Side chains at the interface of a minibinder and an RNA methyltransferase

The starting design is a 67-residue minibinder whose three helices sit against ribosomal RNA large subunit methyltransferase H from Magnetococcales. All structures here are computed, and each outcome reflects a prediction about the interface, with no affinity measured.

Target sequence: MSRFRILSVGRGMPKHEKGLFDDYAGRMKRYGGLELVEIAEGQRTGKESPATRSKAIADEGERILEKMDKRLWMALDRGGKLLDSETLAAQLLRWQEAGDRDVGLIIGGPDGLHERVLQGVAFKLAFGPMTFPHMLVRVMLAEQLYRAMTLQHGVPYHR

Starting binder sequence: DERKEFLRALFEKAIPKYKDAIRNSPDPEEFRQGAILFIGFLQRWVGDDAEFDARADQTAEEIRRLR

Predicted starting complex, target first:
């Protein structure tokens, strides 16, 4: 079982995003490992509406909740705290010292995360107000986990 | 390398959008911080590349001064 587990809505990463993600996941092996679990998107058939969005979010939420094991979970959410690598590293260390070494992270689909999922996380974080291509968010998170580990262990890493 | 070309293209596409958002937003500070964060991601993803680092550092400085 990997120390870090990402549940991410959406299947299939384009070539370059996958290459970048796999590179950071490989680097994470020395820090307990990082695994990605892809969650199927909720179906959005027909014209987009509040109802089709709500159903998709709910379906995604149920799939996420089924995969959330008993570790501590964080969510990527627009209402979360803006990512600060030193704060993330410190929080991960505090949890590890408290006996919660294994953590998980959740990346929602295009319409965000269901409230039941958000109620189940210990911490919410964000990458700021601009939207990013959905598959790049996976790379951003993997890189920040790696950066947090390098900060904790005094390993040099670029900015 | 194909990865570096992809990342450079991503950088060049994104930076004008950030500058535009900063110039036109009633609250530009979040966009400025987001742009600097994104530039940092790209530098780390590219890795050791003095030419890209110079371009990225110059762009970050332009963004910090943008009013």

The binder's first helix meets the target between Lys15 and Asp23 and reaches Leu136 and Met130. Its second helix runs from the target loop around Phe127, across Met140 and Glu143, to Tyr157 and Arg159, and its third also touches Arg159. Each variant is made from, and compared with, the best design so far, called the template.

We begin with Arg44→Phe. This second-helix arginine forms a salt bridge with target Glu143, lies against Tyr157 and Arg159, and hydrogen-bonds to the Arg159 backbone, all near the like charge of Arg147. The variant is far less likely to bind, by the model. No reliable pose emerges, plausibly because a phenyl ring cannot replace those polar interactions.

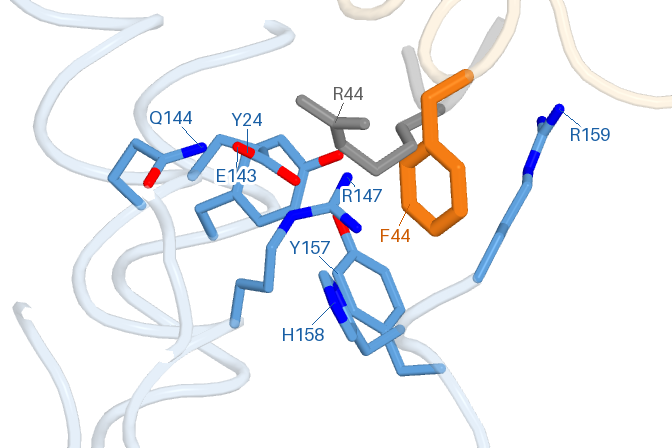
Arg44→Phe near target Glu143, Tyr157 and Arg159, with the old side chain gray, the new one orange and target residues blue. Here and below, any dashes link polar atoms that lie close in one sampled model; the text goes by what most predictions agree on, which may be fewer bonds.

Arg44→Met replaces the same partner of Glu143 with a flexible, neutral side chain. This is predicted to weaken binding. Methionine still rests against target Glu143 and Tyr157, but the salt bridge and backbone hydrogen bond are gone, suggesting that packing supplies only part of what arginine offers.

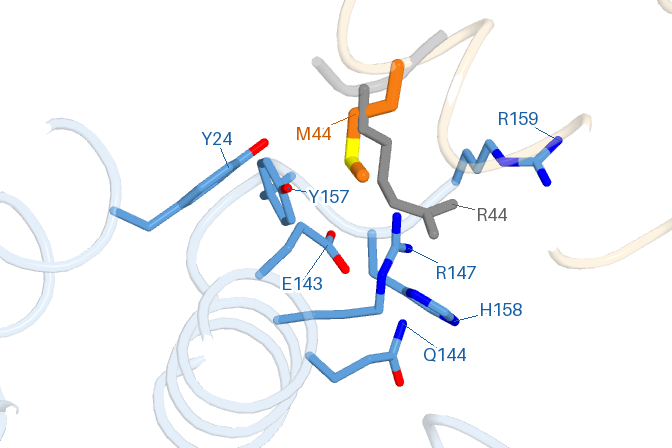
Arg44→Met beside target Glu143, Tyr157 and Arg159.

The next variant combines Arg3→Lys, Phe6→Ser and Phe41→Met. In the first helix, Arg3 touches target Leu20 and pairs with Asp23, while Phe6 lies on His16 and Glu17. In the second, Phe41 contacts target Phe127, Met140, Glu143 and Gln144. The combination underperforms in silico. Its placement is uncertain; lost aromatic surface may matter, but no single mutation can be blamed.

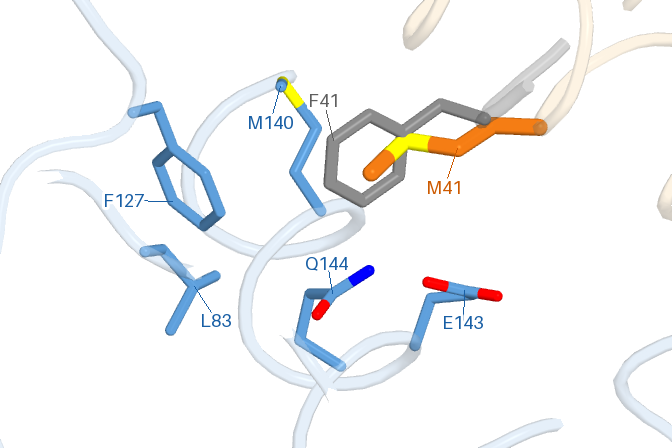
Phe41→Met among target Phe127, Met140, Glu143 and Gln144.

Glu2→Tyr, Arg3→Tyr and Leu10→His all alter the first helix, where Glu2 pairs with target Lys15, Arg3 pairs with Asp23, and Leu10 touches Leu136. Predicted binding weakens sharply. The model settles on no clear pose, perhaps because the variant gives up salt bridges while putting a polar ring at a hydrophobic contact.

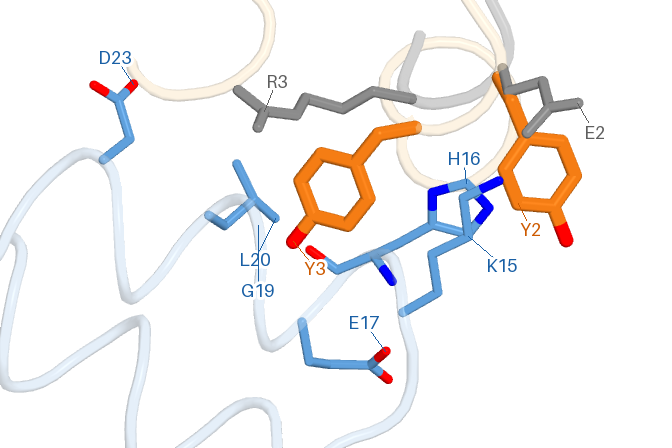
Arg3→Tyr and Glu2→Tyr laid onto the template's pose, near target Lys15, Leu20 and Asp23.

Now take Phe31→Val, Phe41→Asp and Asp48→Pro. Binder Phe31 lies on target Pro129 and Met130, Phe41 covers the Met140 patch, and Asp48, in a loop, has no consistent partner. By the model, binding becomes much less likely, and the binder cannot be placed with confidence. A carboxylate facing target Met140 and Glu143 is one possible cause.

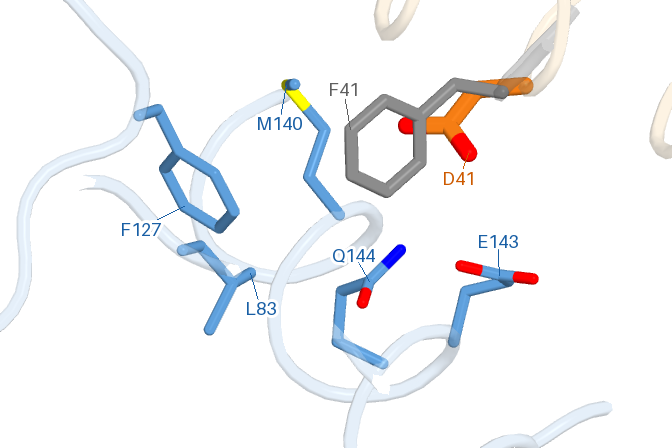
Phe41→Asp beside target Phe127, Met140 and Glu143.

Glu2→Gln, Leu37→Ala and Phe41→Val change the partner of target Lys15 and two second-helix residues that lean on target Phe127. This variant greatly underperforms in silico and has no dependable pose. Shortening neighboring hydrophobic side chains together may leave the surface around Phe127 poorly covered, though the lost charge could also contribute.

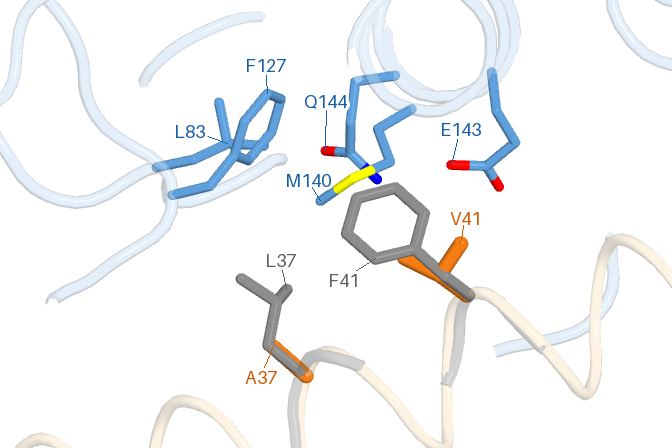
Phe41→Val and Leu37→Ala laid onto the template's pose, near target Leu83, Phe127 and Met140.

Arg44→Pro returns to the residue that spans target Glu143 and Arg159. The mutation is predicted to weaken binding severely. No convincing complex forms in the model: proline cannot make the salt bridge and, lacking a backbone NH, may also distort the helix.

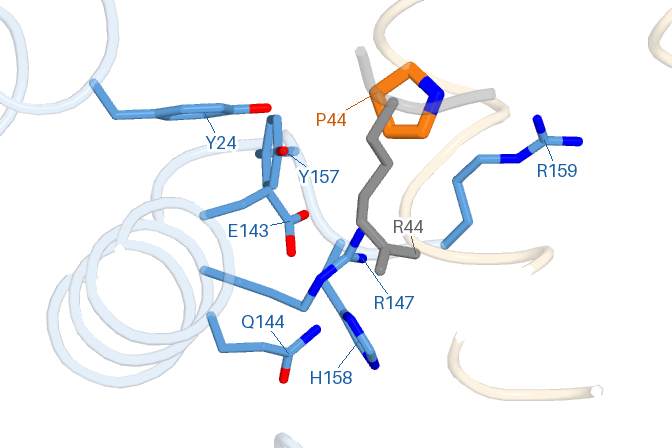
Arg44→Pro near target Glu143, Tyr157 and Arg159.

Trp45→Leu changes the adjacent residue, whose indole touches target Leu20, Tyr24, Leu136, Val139 and Met140. The variant is far more likely to bind, by the model, and becomes the template. Leucine contacts Leu20, Tyr24 and Glu143, and the surrounding interface shifts. Binder Phe6 gains target Leu20, Phe38 gains Met140, Leu37 trades Phe127 for Leu82, and Phe41 leaves Phe127 and Gln144. The indole may have been too bulky for the helices to settle well, so a residue with many contacts can still be a poor fit.

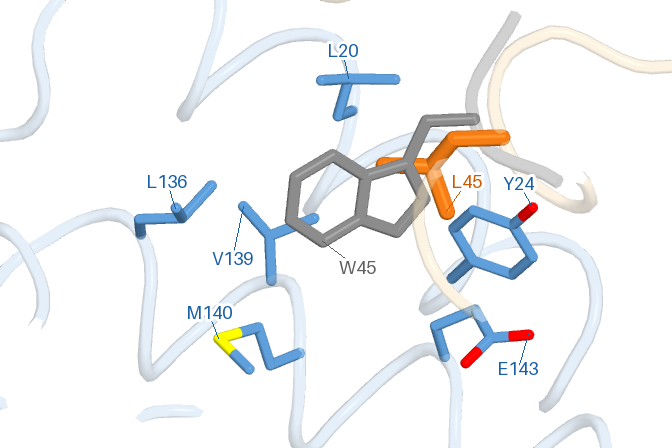
Trp45→Leu among target Leu20, Tyr24, Val139 and Glu143.

On this template come Glu2→Ile, Phe41→Met and Arg44→Trp. Glu2 pairs with target Lys15, Phe41 now touches Leu136, Val139, Met140 and Glu143, and Arg44 still pairs with Glu143. Together they underperform by a wide margin in silico, leaving the pose unresolved. Loss of Arg44 is a likely contributor, given the single mutations there.

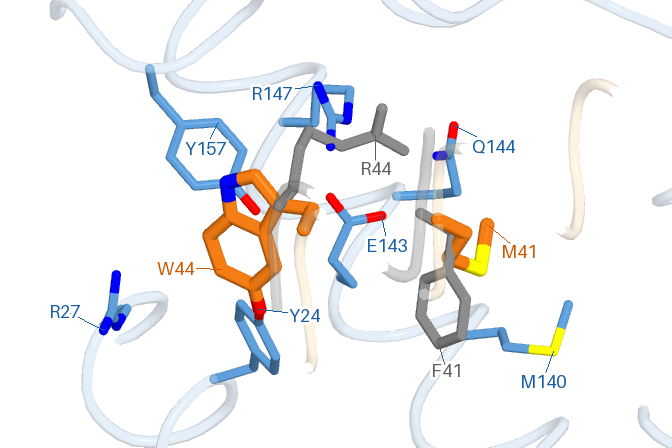
Arg44→Trp and Phe41→Met near target Tyr24, Met140, Glu143 and Arg147.

Next are Tyr18→Phe, Glu30→Lys and Asp48→Pro. Tyr18, in the first helix, touches target Met130, Glu30, in the second, touches Pro129, and Asp48 is the unpartnered loop residue. The set is predicted to strengthen binding, and all three mutations enter the template. Phe18 contacts target Phe132 as well as Met130, Lys30 stays on Pro129, and Pro48 meets His158. Added nonpolar contact or a stiffer loop could explain the gain, but this variant cannot separate them.

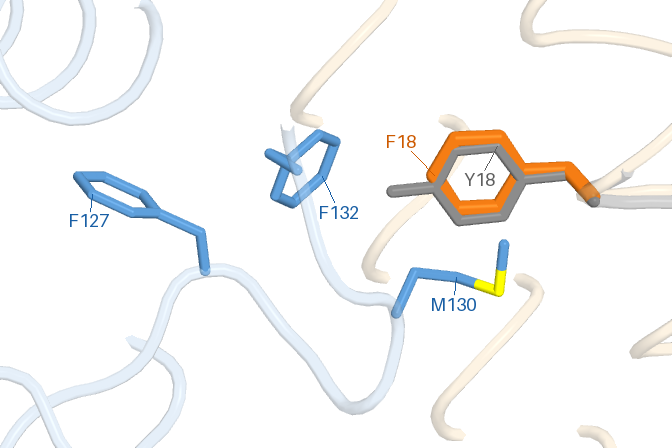
Tyr18→Phe beside target Phe127, Met130 and Phe132.

Arg44→Asn puts a short amide where arginine now pairs with target Glu143 and touches Arg147, Tyr157, His158 and Arg159. The model finds binding much less likely. Asparagine hydrogen-bonds to Glu143, makes a backbone hydrogen bond with Tyr24 and touches Tyr157 and Arg159, while binder Leu37 loses target Leu82 and Phe38 loses Met140. Neutral hydrogen bonds appear to be a poor substitute for the charge pair.

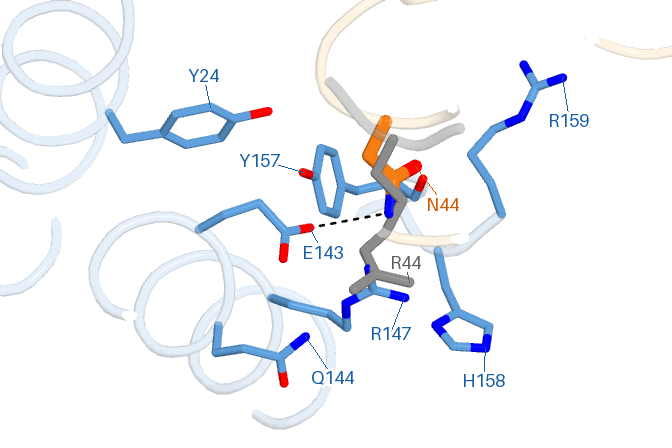
Arg44→Asn near target Tyr24, Glu143, Tyr157 and Arg159.

Consider Phe18→Tyr, Leu45→Val and Asp57→Asn. Phe18 lies on target Met130 and Phe132, Leu45 touches Leu20, Tyr24 and Glu143, and Asp57, in the third helix, pairs with Arg159. Predicted binding is about unchanged, and the template stays. Tyr18 keeps only Met130, Val45 keeps Leu20 and Tyr24, and Asn57 has no lasting contact. Binder Arg44 also loses its packing against Glu143, and binder Pro48 and Asp53 lose target His158. The contacts do not explain why these losses cost so little.

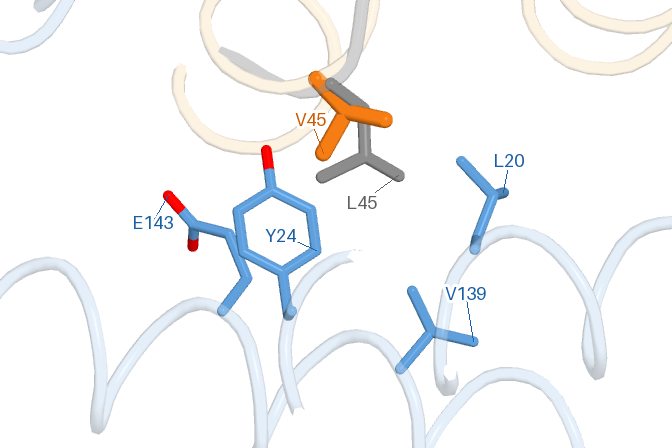
Leu45→Val among target Leu20, Tyr24, Val139 and Glu143.

Arg44→Gln places a longer amide at the salt bridge to target Glu143. In silico, it underperforms heavily. Glutamine touches Tyr157 and Arg159 and hydrogen-bonds to the Tyr157 backbone, but no longer engages Glu143, and contacts shift at binder Leu37, Gln43 and Pro48. Again the missing positive charge is the likely cause.

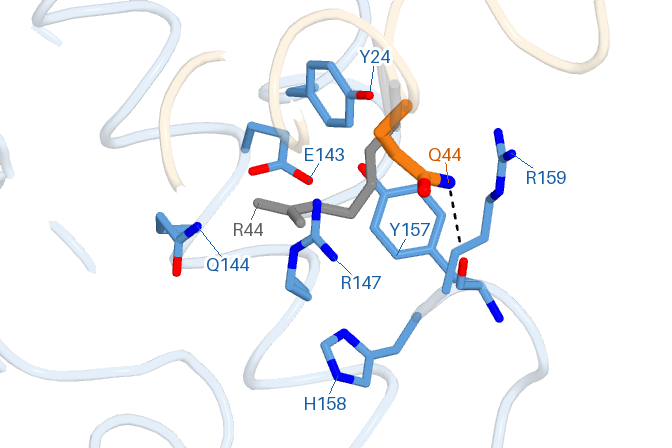
Arg44→Gln beside target Glu143, Tyr157 and Arg159.

Gly34→Trp adds a large ring at a second-helix position that only grazes target Phe127. The variant is less likely to bind, by the model. Tryptophan does reach target Leu82, Phe127, Gly128 and Pro129, and binder Arg44 gains a backbone hydrogen bond with Tyr24. These contacts do not account for the decline, although crowding against the target loops is possible.

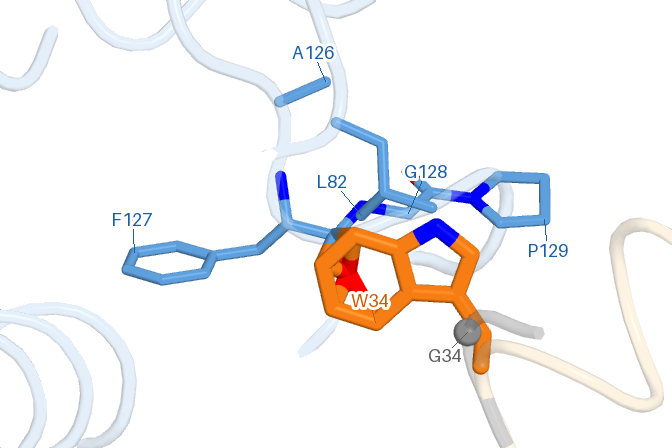
Gly34→Trp near target Leu82, Phe127, Gly128 and Pro129.

Glu2→His replaces the acid paired with target Lys15. The variant performs about as well as the template in silico and is not carried forward. Histidine merely brushes target His16, which suggests that this salt bridge near the binder's terminus contributes little.

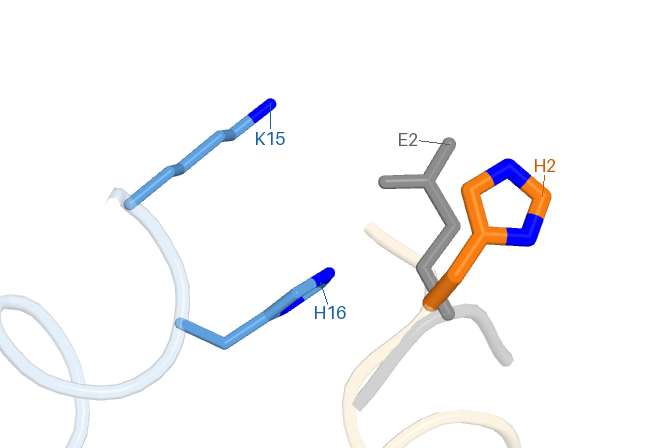
Glu2→His beside target Lys15 and His16.

Arg3→Tyr, Gln43→Tyr and Arg44→Glu come together. Arg3 pairs with target Asp23, Gln43 rests on Arg159, and Arg44 pairs with Glu143. Binding is predicted to weaken greatly, and no pose can be trusted. The charge reversal at position 44 would set one acid against another, a plausible cause that this variant does not isolate.

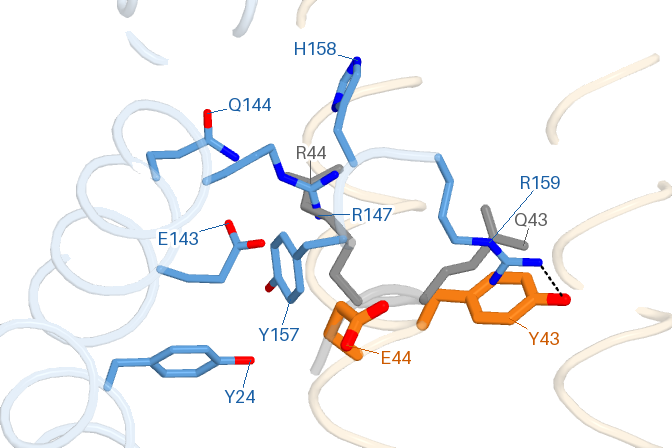
Arg44→Glu and Gln43→Tyr near target Glu143, Arg147 and Arg159.

Phe41→Ile exchanges a ring for a branched aliphatic side chain where the binder meets target Leu136, Val139, Met140 and Glu143. It outperforms the template in silico and takes its place. Isoleucine contacts Phe127, Met140, Glu143 and Gln144. Binder Leu37 gains target Leu83 and Phe127, binder Leu7 takes over from Leu45 on target Leu20, and Phe38 loses Leu136. A more compact hydrophobic residue may let the second helix lie closer to the target loops.

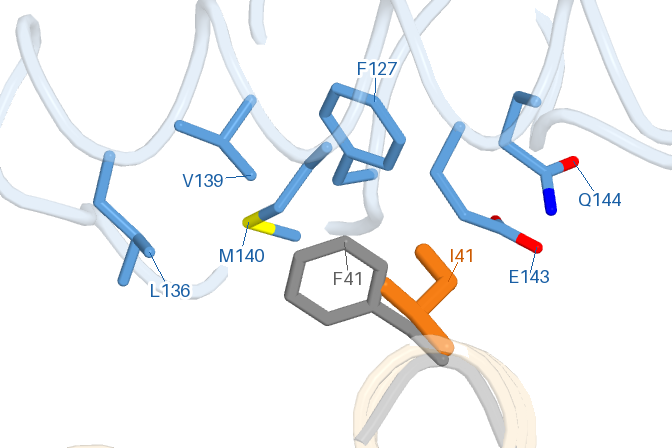
Phe41→Ile among target Phe127, Met140, Glu143 and Gln144.

Lys30→Glu restores the starting residue at the contact with target Pro129. By the model, binding is about equally likely, so the template keeps lysine. Glutamate touches Pro129 too. Charge seems unimportant here, making Glu30→Lys an unlikely source of the earlier gain.

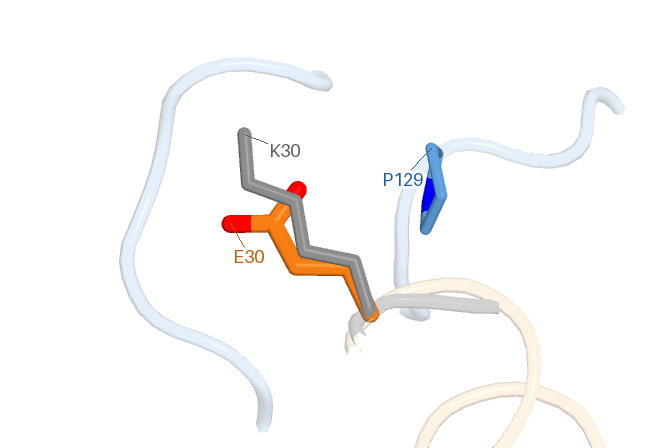
Lys30→Glu beside target Pro129.

Another variant joins Phe6→Tyr, Ile41→Tyr and Gly47→Phe. Phe6 lies on target His16, Glu17 and Leu20, Ile41 covers the Met140 patch, and the loop residue Gly47 only skims His158. It underperforms markedly in silico. Tyr6 hydrogen-bonds to Glu17 but leaves Leu20, Tyr41 loses Glu143, and Phe47 rests on His158. Binder Arg3 gains target His16 but loses its salt bridge to Asp23, while Phe18 loses Phe132 and Leu37 loses Phe127. Such scattered losses suggest that the added bulk shifts the whole binder.

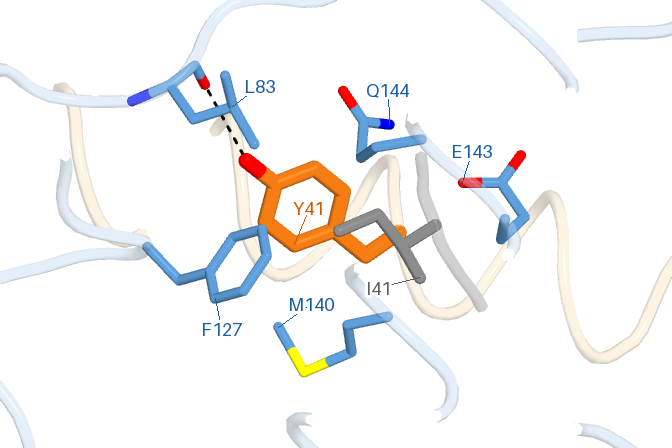
Ile41→Tyr near target Leu83, Phe127, Met140 and Gln144.

The best design overall carries Trp45→Leu, Tyr18→Phe, Glu30→Lys, Asp48→Pro and Phe41→Ile. Its interface is confidently predicted, and by the model it is far more likely to bind than the starting design.

Final binder sequence: DERKEFLRALFEKAIPKFKDAIRNSPDPEKFRQGAILFIGILQRLVGPDAEFDARADQTAEEIRRLR

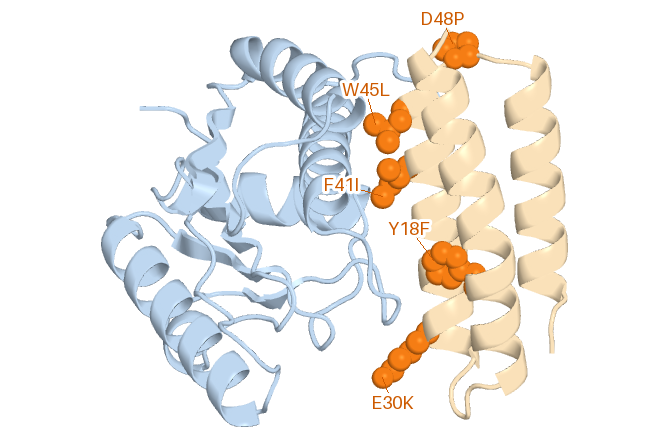
The final complex, with the target pale blue, the binder pale orange and side chains that differ from the start as orange spheres.

The predictions favor a binder whose second helix combines a well-placed positive charge with hydrophobic side chains of moderate size. Position 44 calls for arginine, which pairs with target Glu143 while reaching Tyr157 through Arg159. Every replacement tried does worse, with methionine the least damaging. Leucine is strongly preferred to tryptophan at position 45, beside target Tyr24, and valine is tolerated there in one combination. Isoleucine is preferred to phenylalanine at position 41, over target Phe127 and Met140.

Around this center, the favored design keeps binder Phe18, Phe31, Leu37 and Phe38 against the target loops, and Phe6, Leu7 and Leu10 against the target helices, although none is tested alone. The charges at binder positions 2 and 30 appear to matter little. The predictions argue against removing Arg44 and against tryptophan at position 34 or 45. Less certainly, because the evidence comes from combined mutations, they also disfavor aspartate or tyrosine at position 41 and trimming several hydrophobic contacts at once.